The target was a protein from Heliorestis that contains a Phage-Barnase-EndoU-ColicinE5/D-RelE like nuclease 3 domain, and the sequence used may cover only that domain. Its site was a surface of strands and adjoining loops, and the binder was a nanobody of 121 residues.

Target sequence: MKKRIFDPSSRDIQIVGELDLEKVKSLVGVQFPEATVYIYPGAIKHIKKKHADIFETHYFFIPEIIVAPDYIGKNPKEPASIELYKRLNPTLLVAVKLSPKGYLHLSSFYDLDNAEHKIQKRLRTGRIVPYK

Starting nanobody: QVQLVESGGGLVQPGGSLRLSCAASGIIFSAHNAGWYRQAPGKQRELVARSFRSGGTYYADSVKGRFTISRDNDKSTVYLQMNSLKPEDTAVYYCNIDEIDDWTGRVRESWGQGTQVTVSS

Predicted starting complex, target first:
């Protein structure tokens, strides 16, 4: 079992999961140098500033979203970034980005407003695909 | 307890080559990520190349095709082969180990003291 313990109060860089690189490449055409996804203390601080309520109640879902999202897509504004969607009531979005340091890291975490409408639209436009 | 010792720096003409080595002790080297960073005067330290414990590699765009990172787990050593050197590559080069605790998922950085590379006519 590849579950990672994630401590939101730690000042350390932490592993939060591993991507299936073959599936990511197959579904969205992005090739990353390594599967491990990290979370930095600064990203936790940033997320808490913008999305405190959802973070405090749902942060422990982050490893599950990374390993087994329902949908995957590319960030249209960030070529080295992907978006992972999971229906956990609410629908949650995790963004993962390749840093200049060569590490994949969690860059965003939030609940998706009007999720069913946005998912249907993004599926129609090809921004996201089912994670199969 | 982790010690990292870089070697192989020096003065070289443009177009020349150097090979940097970093010997690690006090860790199980194969269990961790290793990398090379560099810092030129007045600039921030930047990644040059990384060798992941999984076997993958990553290079900064500015060195792709010219530099090659490799590792020898039996010798606990990471190397940086630097070819087609340019004056812009002049910097202190630092070895880095990212220690991974698989139980906690925590990562801690360790650094060497650096080795000077100077590319000049």
């Amino acid at each position: 079992m590849k579950k990672r313990i994630f401590d939101p109060s730690s000042r350390d860089i932490q592993i939060v999961g591993e991507l299936d690189l073959e599936k990511v490449k197959s579904l969205v055409g992005v090739q990353f140098p390594e599967a491990t996804v990290y979370i930095y203390p600064g990203a936790i601080k940033h997320i808490k500033k913008k999305h405190a309520d959802i973070f405090e109640t749902h942060y422990f879902f982050i490893p599950e979203i990374i390993v087994a999202p329902d949908y995957i897509g590319k960030n249209p504004k960030e070529p080295a970034s992907i978006e992972l969607y999971k229906r956990l009531n609410p629908t949650l979005l995790v963004a993962v980005k390749l840093s200049p340091k060569g590490y994949l890291h969690l860059s965003s975490f939030y609940d998706l407003d009007n999720a069913e409408h946005k998912i249907q639209k993004r599926l129609r436009t090809g921004r996201i695909v089912p994670y199969k | 307890q982790v010690q990292l010792v870089e070697s192989g720096g020096g003065l070289v003409q443009p177009g020349g080559s150097l090979r940097l080595s970093c010997a690690a002790s006090g860790i199980i080297f194969s269990a961790h990520n290793a990398g090379w960073y560099r810092q030129a005067p007045g600039k921030q330290r930047e990644l040059v190349a990384r060798s992941f414990r999984s076997g993958g590699t990553y290079y900064a765009d500015s060195v792709k095709g010219r530099f090659t990172i490799s590792r020898d787990n039996d010798k606990s050593t990471v190397y940086l082969q630097m070819n087609s050197l340019k004056p812009e590559d002049t910097a202190v080069y630092y070895c880095n180990i990212d220690e991974i605790d698989d139980w906690t998922g925590r990562v801690r950085e360790s650094w060497g003291q650096g080795t000077q590379v100077t590319v000049s006519s």

Residues are numbered sequentially along each chain, not by an antibody scheme. On one side of the site, the target's Ile13 and Ile15 faced the binder's CDR3 loop. On the other, the target's Pro33, Glu34 and the stretch from Leu98 to Tyr103 faced mainly CDR2. All structures and binding changes were computed, and none was confirmed by measurement. Each candidate was made from the best design so far, called the parent sequence, and compared with it.

The first candidate altered the binder by D98R, in CDR3, where Asp98 had hydrogen-bonded to and rested against the target's Tyr103. The predicted grip on the target was thereby greatly loosened. No reliable bound structure emerged, so the arginine's contacts were unknown. Its long, positive side chain probably did not fit where a short one had served.

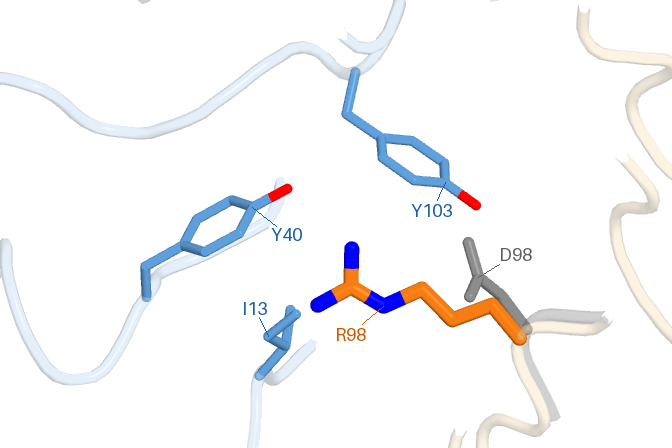
D98R overlaid on the parent's pose near target Ile13, Tyr40 and Tyr103, with the old side chain gray, the new one orange and target residues blue. These views use one predicted model apiece and draw its polar contacts as dashes; the text goes by what most predictions agree on, which may be fewer bonds.

The next candidate combined Y58H, I100Q, T104R and V107A. The binder's Tyr58 had lain against the target's Pro33, Leu98, Lys101 and Gly102. Its Ile100 had grazed Ile15 and Tyr38, while Thr104 had no lasting partner. Its Val107 had paired backbone to backbone with Ile13 and packed against Ile13 and Tyr38. Predicted binding worsened sharply, and the complex could not be modelled with confidence. Shrinking nonpolar side chains or making them polar may have weakened the packing, but no single mutation could be blamed.

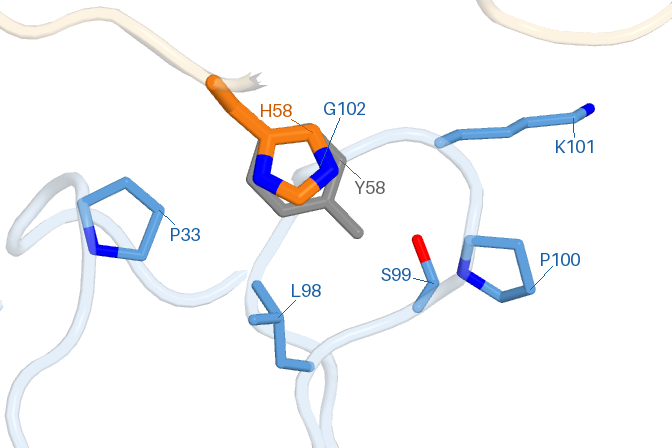
Y58H overlaid on the parent's pose near target Pro33 and Leu98 to Gly102.

F52M replaced a CDR2 ring that had sat against the target's Pro33, Glu34 and Tyr103. Predicted affinity fell far below that of the parent sequence, and the binder's placement became uncertain. Methionine is also hydrophobic, but its flexible chain probably could not supply the flat face that suits a proline and a tyrosine.

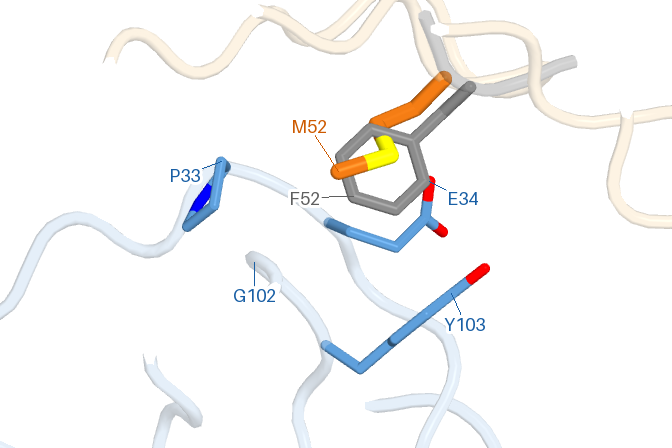
F52M beside target Pro33, Glu34, Gly102 and Tyr103.

Also in CDR2, R50L removed an arginine that had hydrogen-bonded to the backbone of the target's Lys101 and to Tyr103, against which it also packed. Carrying this mutation, the binder was expected to bind much worse than the parent sequence. It found no dependable position on the target. A leucine side chain cannot form hydrogen bonds, so the Lys101 backbone may have been left without a partner.

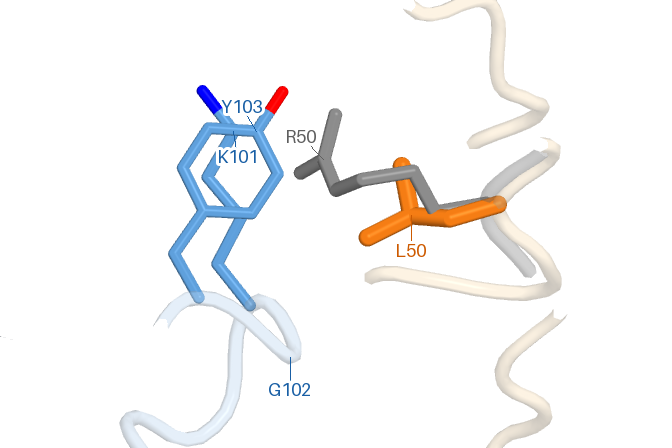
R50L beside target Lys101, Gly102 and Tyr103.

Y58N, T104L, V107F and R108Y came together. The binder's Tyr58 had covered the target's Pro33 and the Lys101 loop, and its Val107 had met Ile13 and Tyr38; Thr104 and Arg108 had no persistent contacts. Of the parent sequence and this candidate, the parent was plainly the better predicted binder. The candidate gave no trustworthy complex. Losing the ring at 58 or adding bulk at 107 could each have contributed.

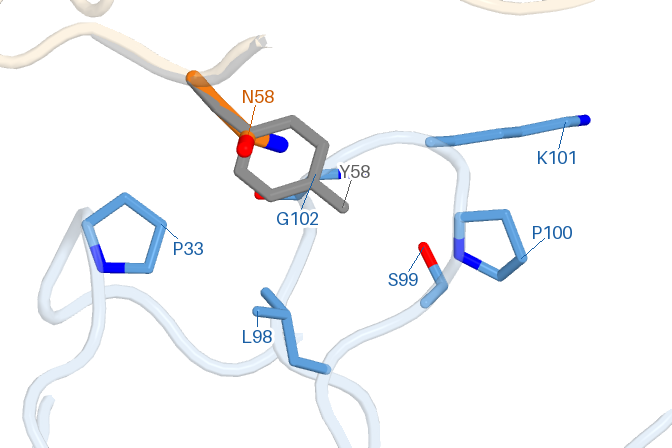
Y58N overlaid on the parent's pose near target Pro33 and Leu98 to Gly102.

The binder was then altered by R50Y, at the arginine that had bonded to the target's Lys101 backbone and Tyr103. Its modelled hold became far weaker, with no clear binding arrangement. Tyrosine can donate a hydrogen bond, but its rigid ring may have crowded the site or held the hydroxyl in the wrong place.

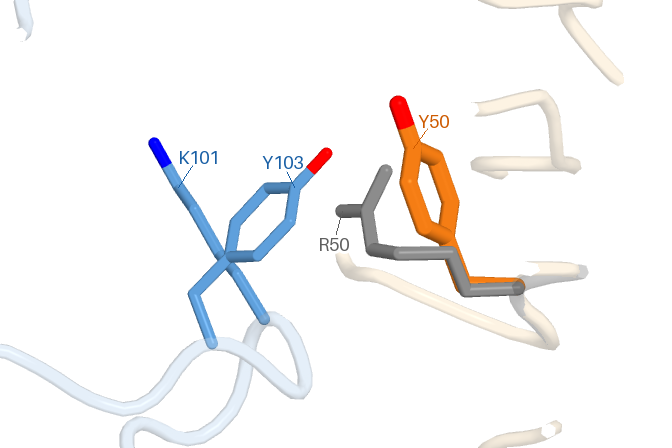
R50Y overlaid on the parent's pose near target Lys101 and Tyr103.

R108H changed a CDR3 residue that had made no stable contact with the target. Predicted binding held at about the same level, and the parent sequence was retained. The histidine likewise found no regular partner, and elsewhere the binder's Tyr58 lost touch with the target's Leu98. Position 108 appeared to contribute little.

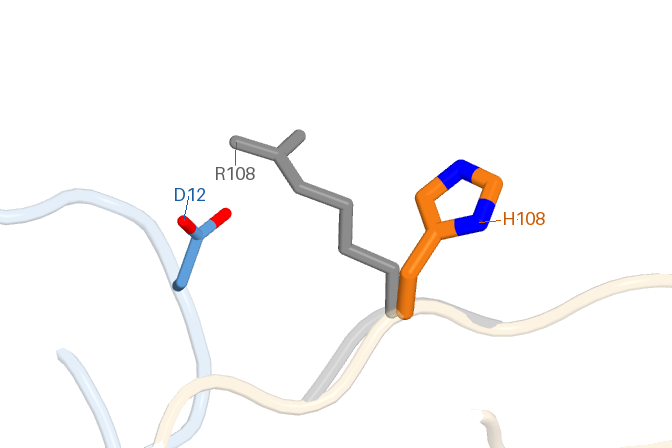
R108H near target Asp12.

G105V added a side chain to a CDR3 glycine whose backbone had hydrogen-bonded to that of the target's Ile15. Computed affinity dropped steeply relative to the parent sequence, and no convincing complex formed. Valine branches at its first side-chain carbon, which restricts the backbone and may have disturbed this pairing.

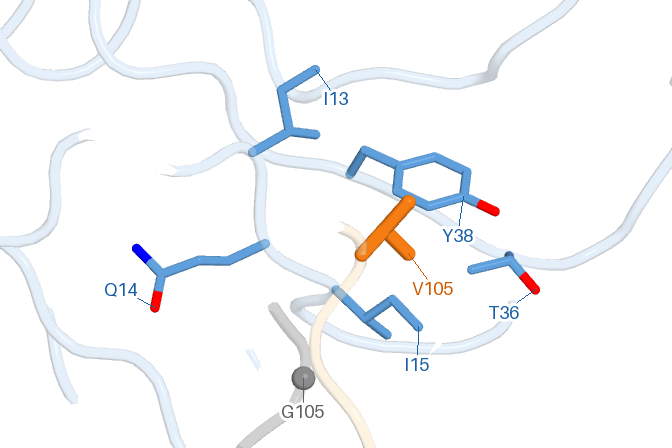
G105V overlaid on the parent's pose near target Ile13, Gln14, Ile15, Thr36 and Tyr38.

V107D put a negative charge where the binder's valine had packed against the target's Ile13 and Tyr38 and bonded to the Ile13 backbone. This candidate was predicted to bind far worse than the parent sequence. Its position could not be established, but burying a carboxylate against such a nonpolar surface would likely cost water contacts without replacing them.

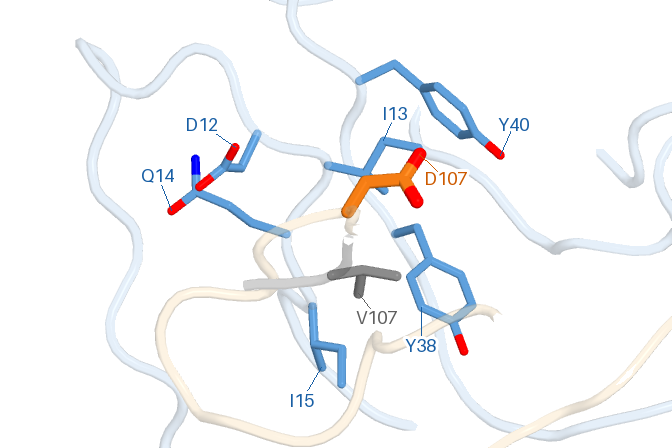
V107D overlaid on the parent's pose near target Asp12 to Ile15, Tyr38 and Tyr40.

G105L returned to the binder's glycine that had paired with the backbone of the target's Ile15. Of the two designs, the candidate was plainly the better predicted binder, and it became the parent sequence. Leu105 kept the backbone hydrogen bond and added packing against the target's Arg4, Ile5 and Ile15. Leucine branches one carbon farther out than valine, which probably let it reach this patch without straining the loop. Similar hydrophobicity had not made the two interchangeable.

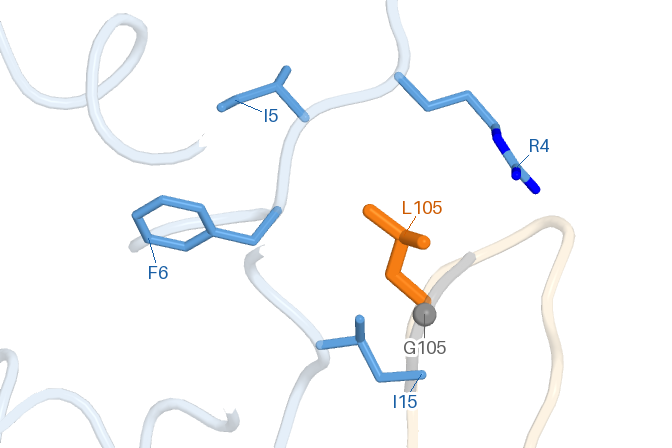
G105L beside target Arg4, Ile5, Phe6 and Ile15.

With Leu105 in place, the binder was altered by V107Y, at the valine lying against the target's Ile13 and Tyr38. The predicted grip was greatly loosened, and the bound structure was left unresolved. The ring was probably too large to let the two backbones stay close.

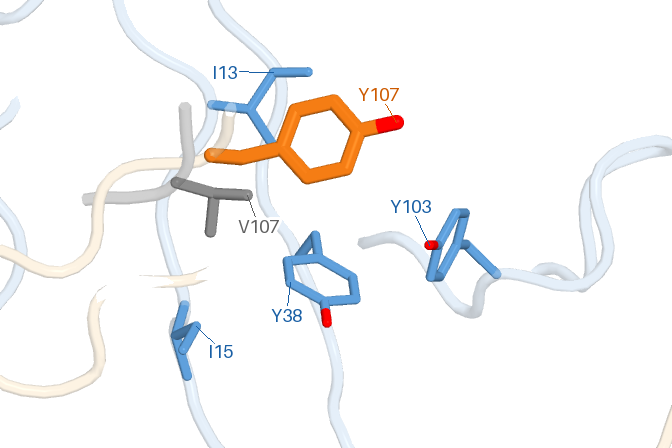
V107Y beside target Ile13, Ile15, Tyr38 and Tyr103.

Another candidate carried A34P, Y58F, E99L and W103Y. In the parent sequence, Tyr58 had packed against the target's Pro33, Pro100, Lys101 and Gly102, and Trp103 had only brushed Arg4. The binder's Ala34 and Glu99 had no consistent contacts. Predicted binding worsened greatly. Phe58 kept the loop contacts but lost Pro33, the binder's new Tyr103 made a backbone hydrogen bond with the target's Arg4, and Pro34 and Leu99 remained unengaged. These small shifts did not explain the result, though a proline at 34 might have strained the nanobody's own fold.

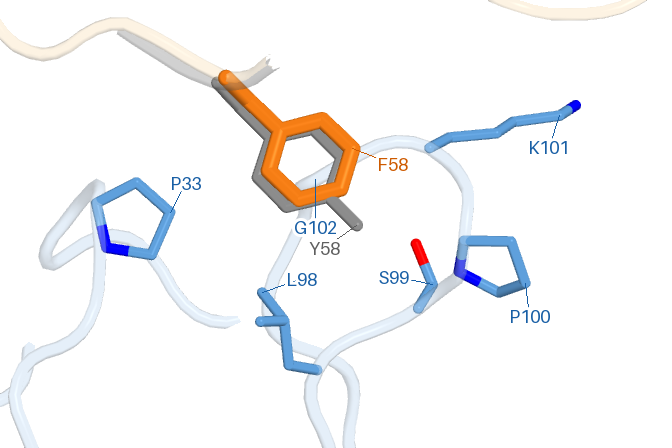
Y58F beside target Pro33 and Leu98 to Gly102.

Y58F appeared again with D98V, W103R and R106K. The binder's Tyr58 and Trp103 had the contacts just described, its Asp98 had hydrogen-bonded to the target's Tyr103, and its Arg106 had formed salt bridges with Asp7 and Asp12. Predicted affinity plainly increased relative to the parent sequence, and all four mutations were carried forward. Phe58 preserved the tyrosine's packing, suggesting that the hydroxyl was dispensable. Val98 rested on the target's Tyr103 without a hydrogen bond, Arg103 still only skimmed Arg4, and Lys106 kept the salt bridge to Asp12. Elsewhere, the binder's Ile100 settled against Ile15 and its Val107 against Gln14. CDR3 may have seated more snugly, but the gain could not be assigned to any one mutation.

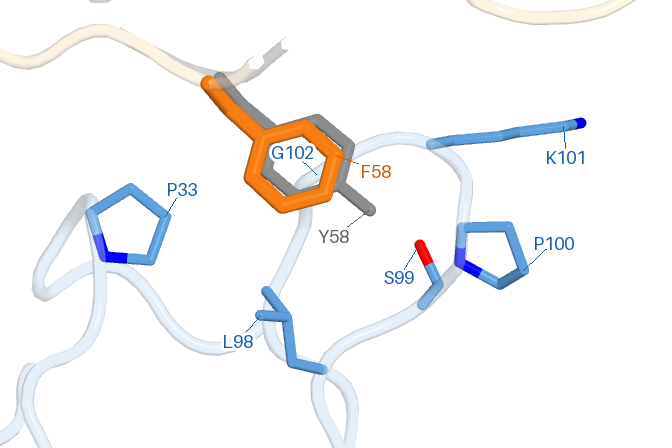
Y58F, in this combination, beside target Pro33 and Leu98 to Gly102.

F52L, S54Y, G56T and L105D were then introduced together. The binder's Phe52 had packed against the target's Pro33, Glu34 and Tyr103, while Ser54 and Gly56 had lightly touched Glu34 and Pro33, respectively. Its Leu105 had covered Arg4, Ile5 and Ile15 and bonded to the Ile15 backbone. This candidate was expected to bind much worse than the parent sequence, and it yielded no credible complex. Removing the ring at 52 and putting a charge against isoleucines at 105 were both plausible causes.

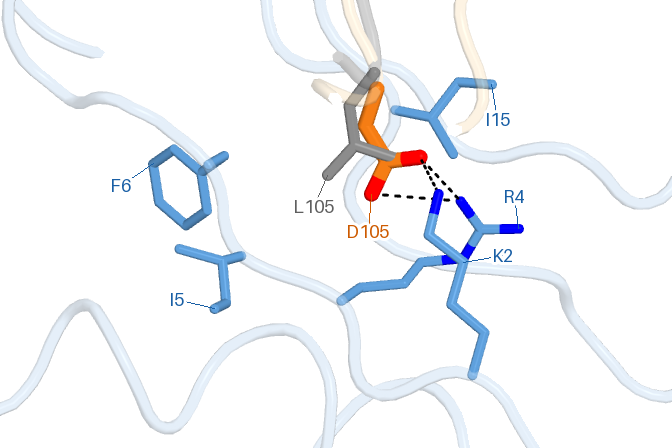
L105D beside target Lys2, Arg4, Ile5, Phe6 and Ile15.

V107L slightly enlarged the binder's valine, which by then had packed against the target's Ile13, Gln14 and Tyr38 while pairing with the Ile13 backbone. Of the two designs, the parent sequence was by far the better predicted binder. Leu107 kept the backbone bond and the packing on Ile13 and Tyr38, but lost Gln14. The binder's Asn33 also lost its hydrogen bond to Tyr38, and its Leu105 came away from Ile5. In a tight space, even one extra carbon seemed enough to displace neighboring contacts.

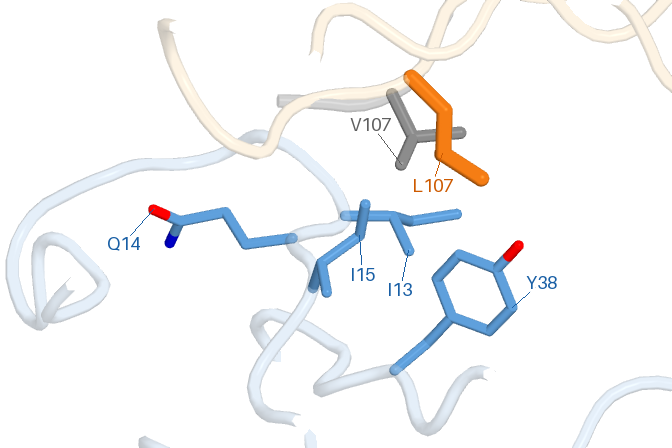
V107L beside target Ile13, Gln14, Ile15 and Tyr38.

The binder was next altered by R50N, shortening the side chain that had bonded to the target's Lys101 backbone and both bonded to and packed against Tyr103. Its predicted grip was greatly tightened, and this candidate became the parent sequence. Asn50 kept only the hydrogen bond to the Lys101 backbone. However, the binder's Asn33 now packed against Tyr103, and its framework residue Tyr37 against Lys101. A compact polar group probably satisfied the backbone while letting the surfaces draw closer, a combination that neither leucine nor tyrosine offered. Removing a positive charge near a lysine may also have helped.

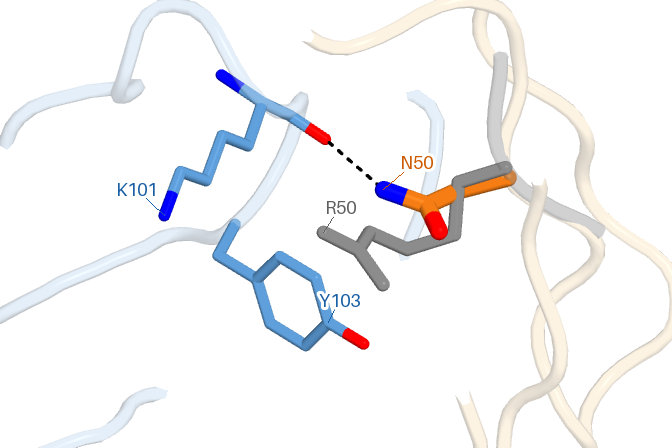
R50N beside target Lys101 and Tyr103.

D102V changed a CDR3 aspartate that had made only glancing contact with the target's Arg4 and Ile15. Predicted binding plainly worsened. Val102 merely grazed Arg4, and although the binder's Ile100 gained packing against Tyr38, its Asn33 lost a hydrogen bond to the target's Tyr103. The aspartate may have helped shape the loop or complemented the charge of Arg4.

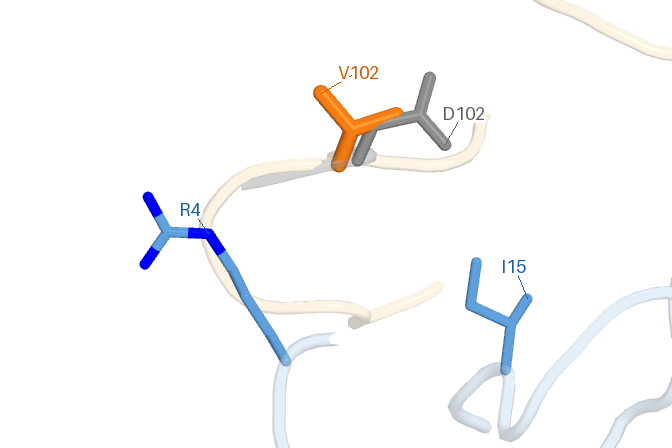
D102V near target Arg4 and Ile15.

The best design overall carried R50N, Y58F, D98V, W103R, G105L and R106K. It was predicted to bind far better than the starting nanobody, and its interface was modelled with confidence.

Final nanobody: QVQLVESGGGLVQPGGSLRLSCAASGIIFSAHNAGWYRQAPGKQRELVANSFRSGGTFYADSVKGRFTISRDNDKSTVYLQMNSLKPEDTAVYYCNIVEIDDRTLKVRESWGQGTQVTVSS

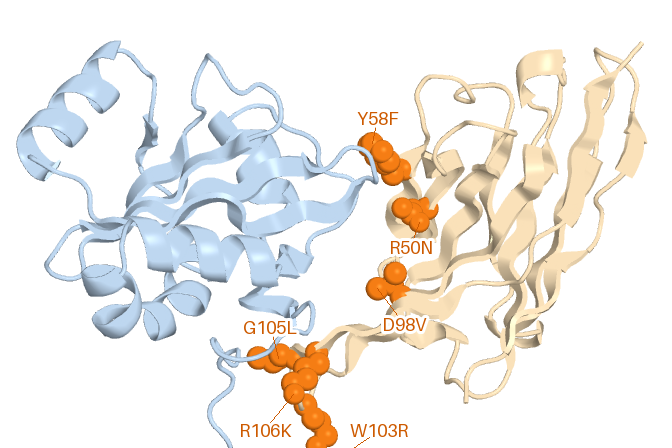
The final complex, with the target pale blue, the binder pale orange and side chains that differ from the start as orange spheres.

Taken together, the predictions favored a binder whose CDR3 paired with the target's backbone at Ile13 and Ile15, using side chains of closely fitted shape. At binder position 107 that meant valine, since aspartate, tyrosine and even leucine fared much worse. At 105 it meant leucine, which reached the target's Arg4, Ile5 and Ile15. Between them, a positive residue at 106 met the target's Asp12.

Across the site, the predictions favored aromatic rings at binder positions 52 and 58, against the target's Pro33 and the Pro100 to Tyr103 stretch, and a short hydrogen-bonding side chain at 50 for the Lys101 backbone. In the final model, the binder's Asn33 also bonded to the target's Tyr38 and Tyr103, its Arg53 to Glu18 and its Ser54 to Glu34, though none of these binder residues was mutated alone. The predictions argued against arginine at 98, leucine or tyrosine at 50, a flexible chain in place of the ring at 52, valine at 102 or 105, and added charge or bulk at 107.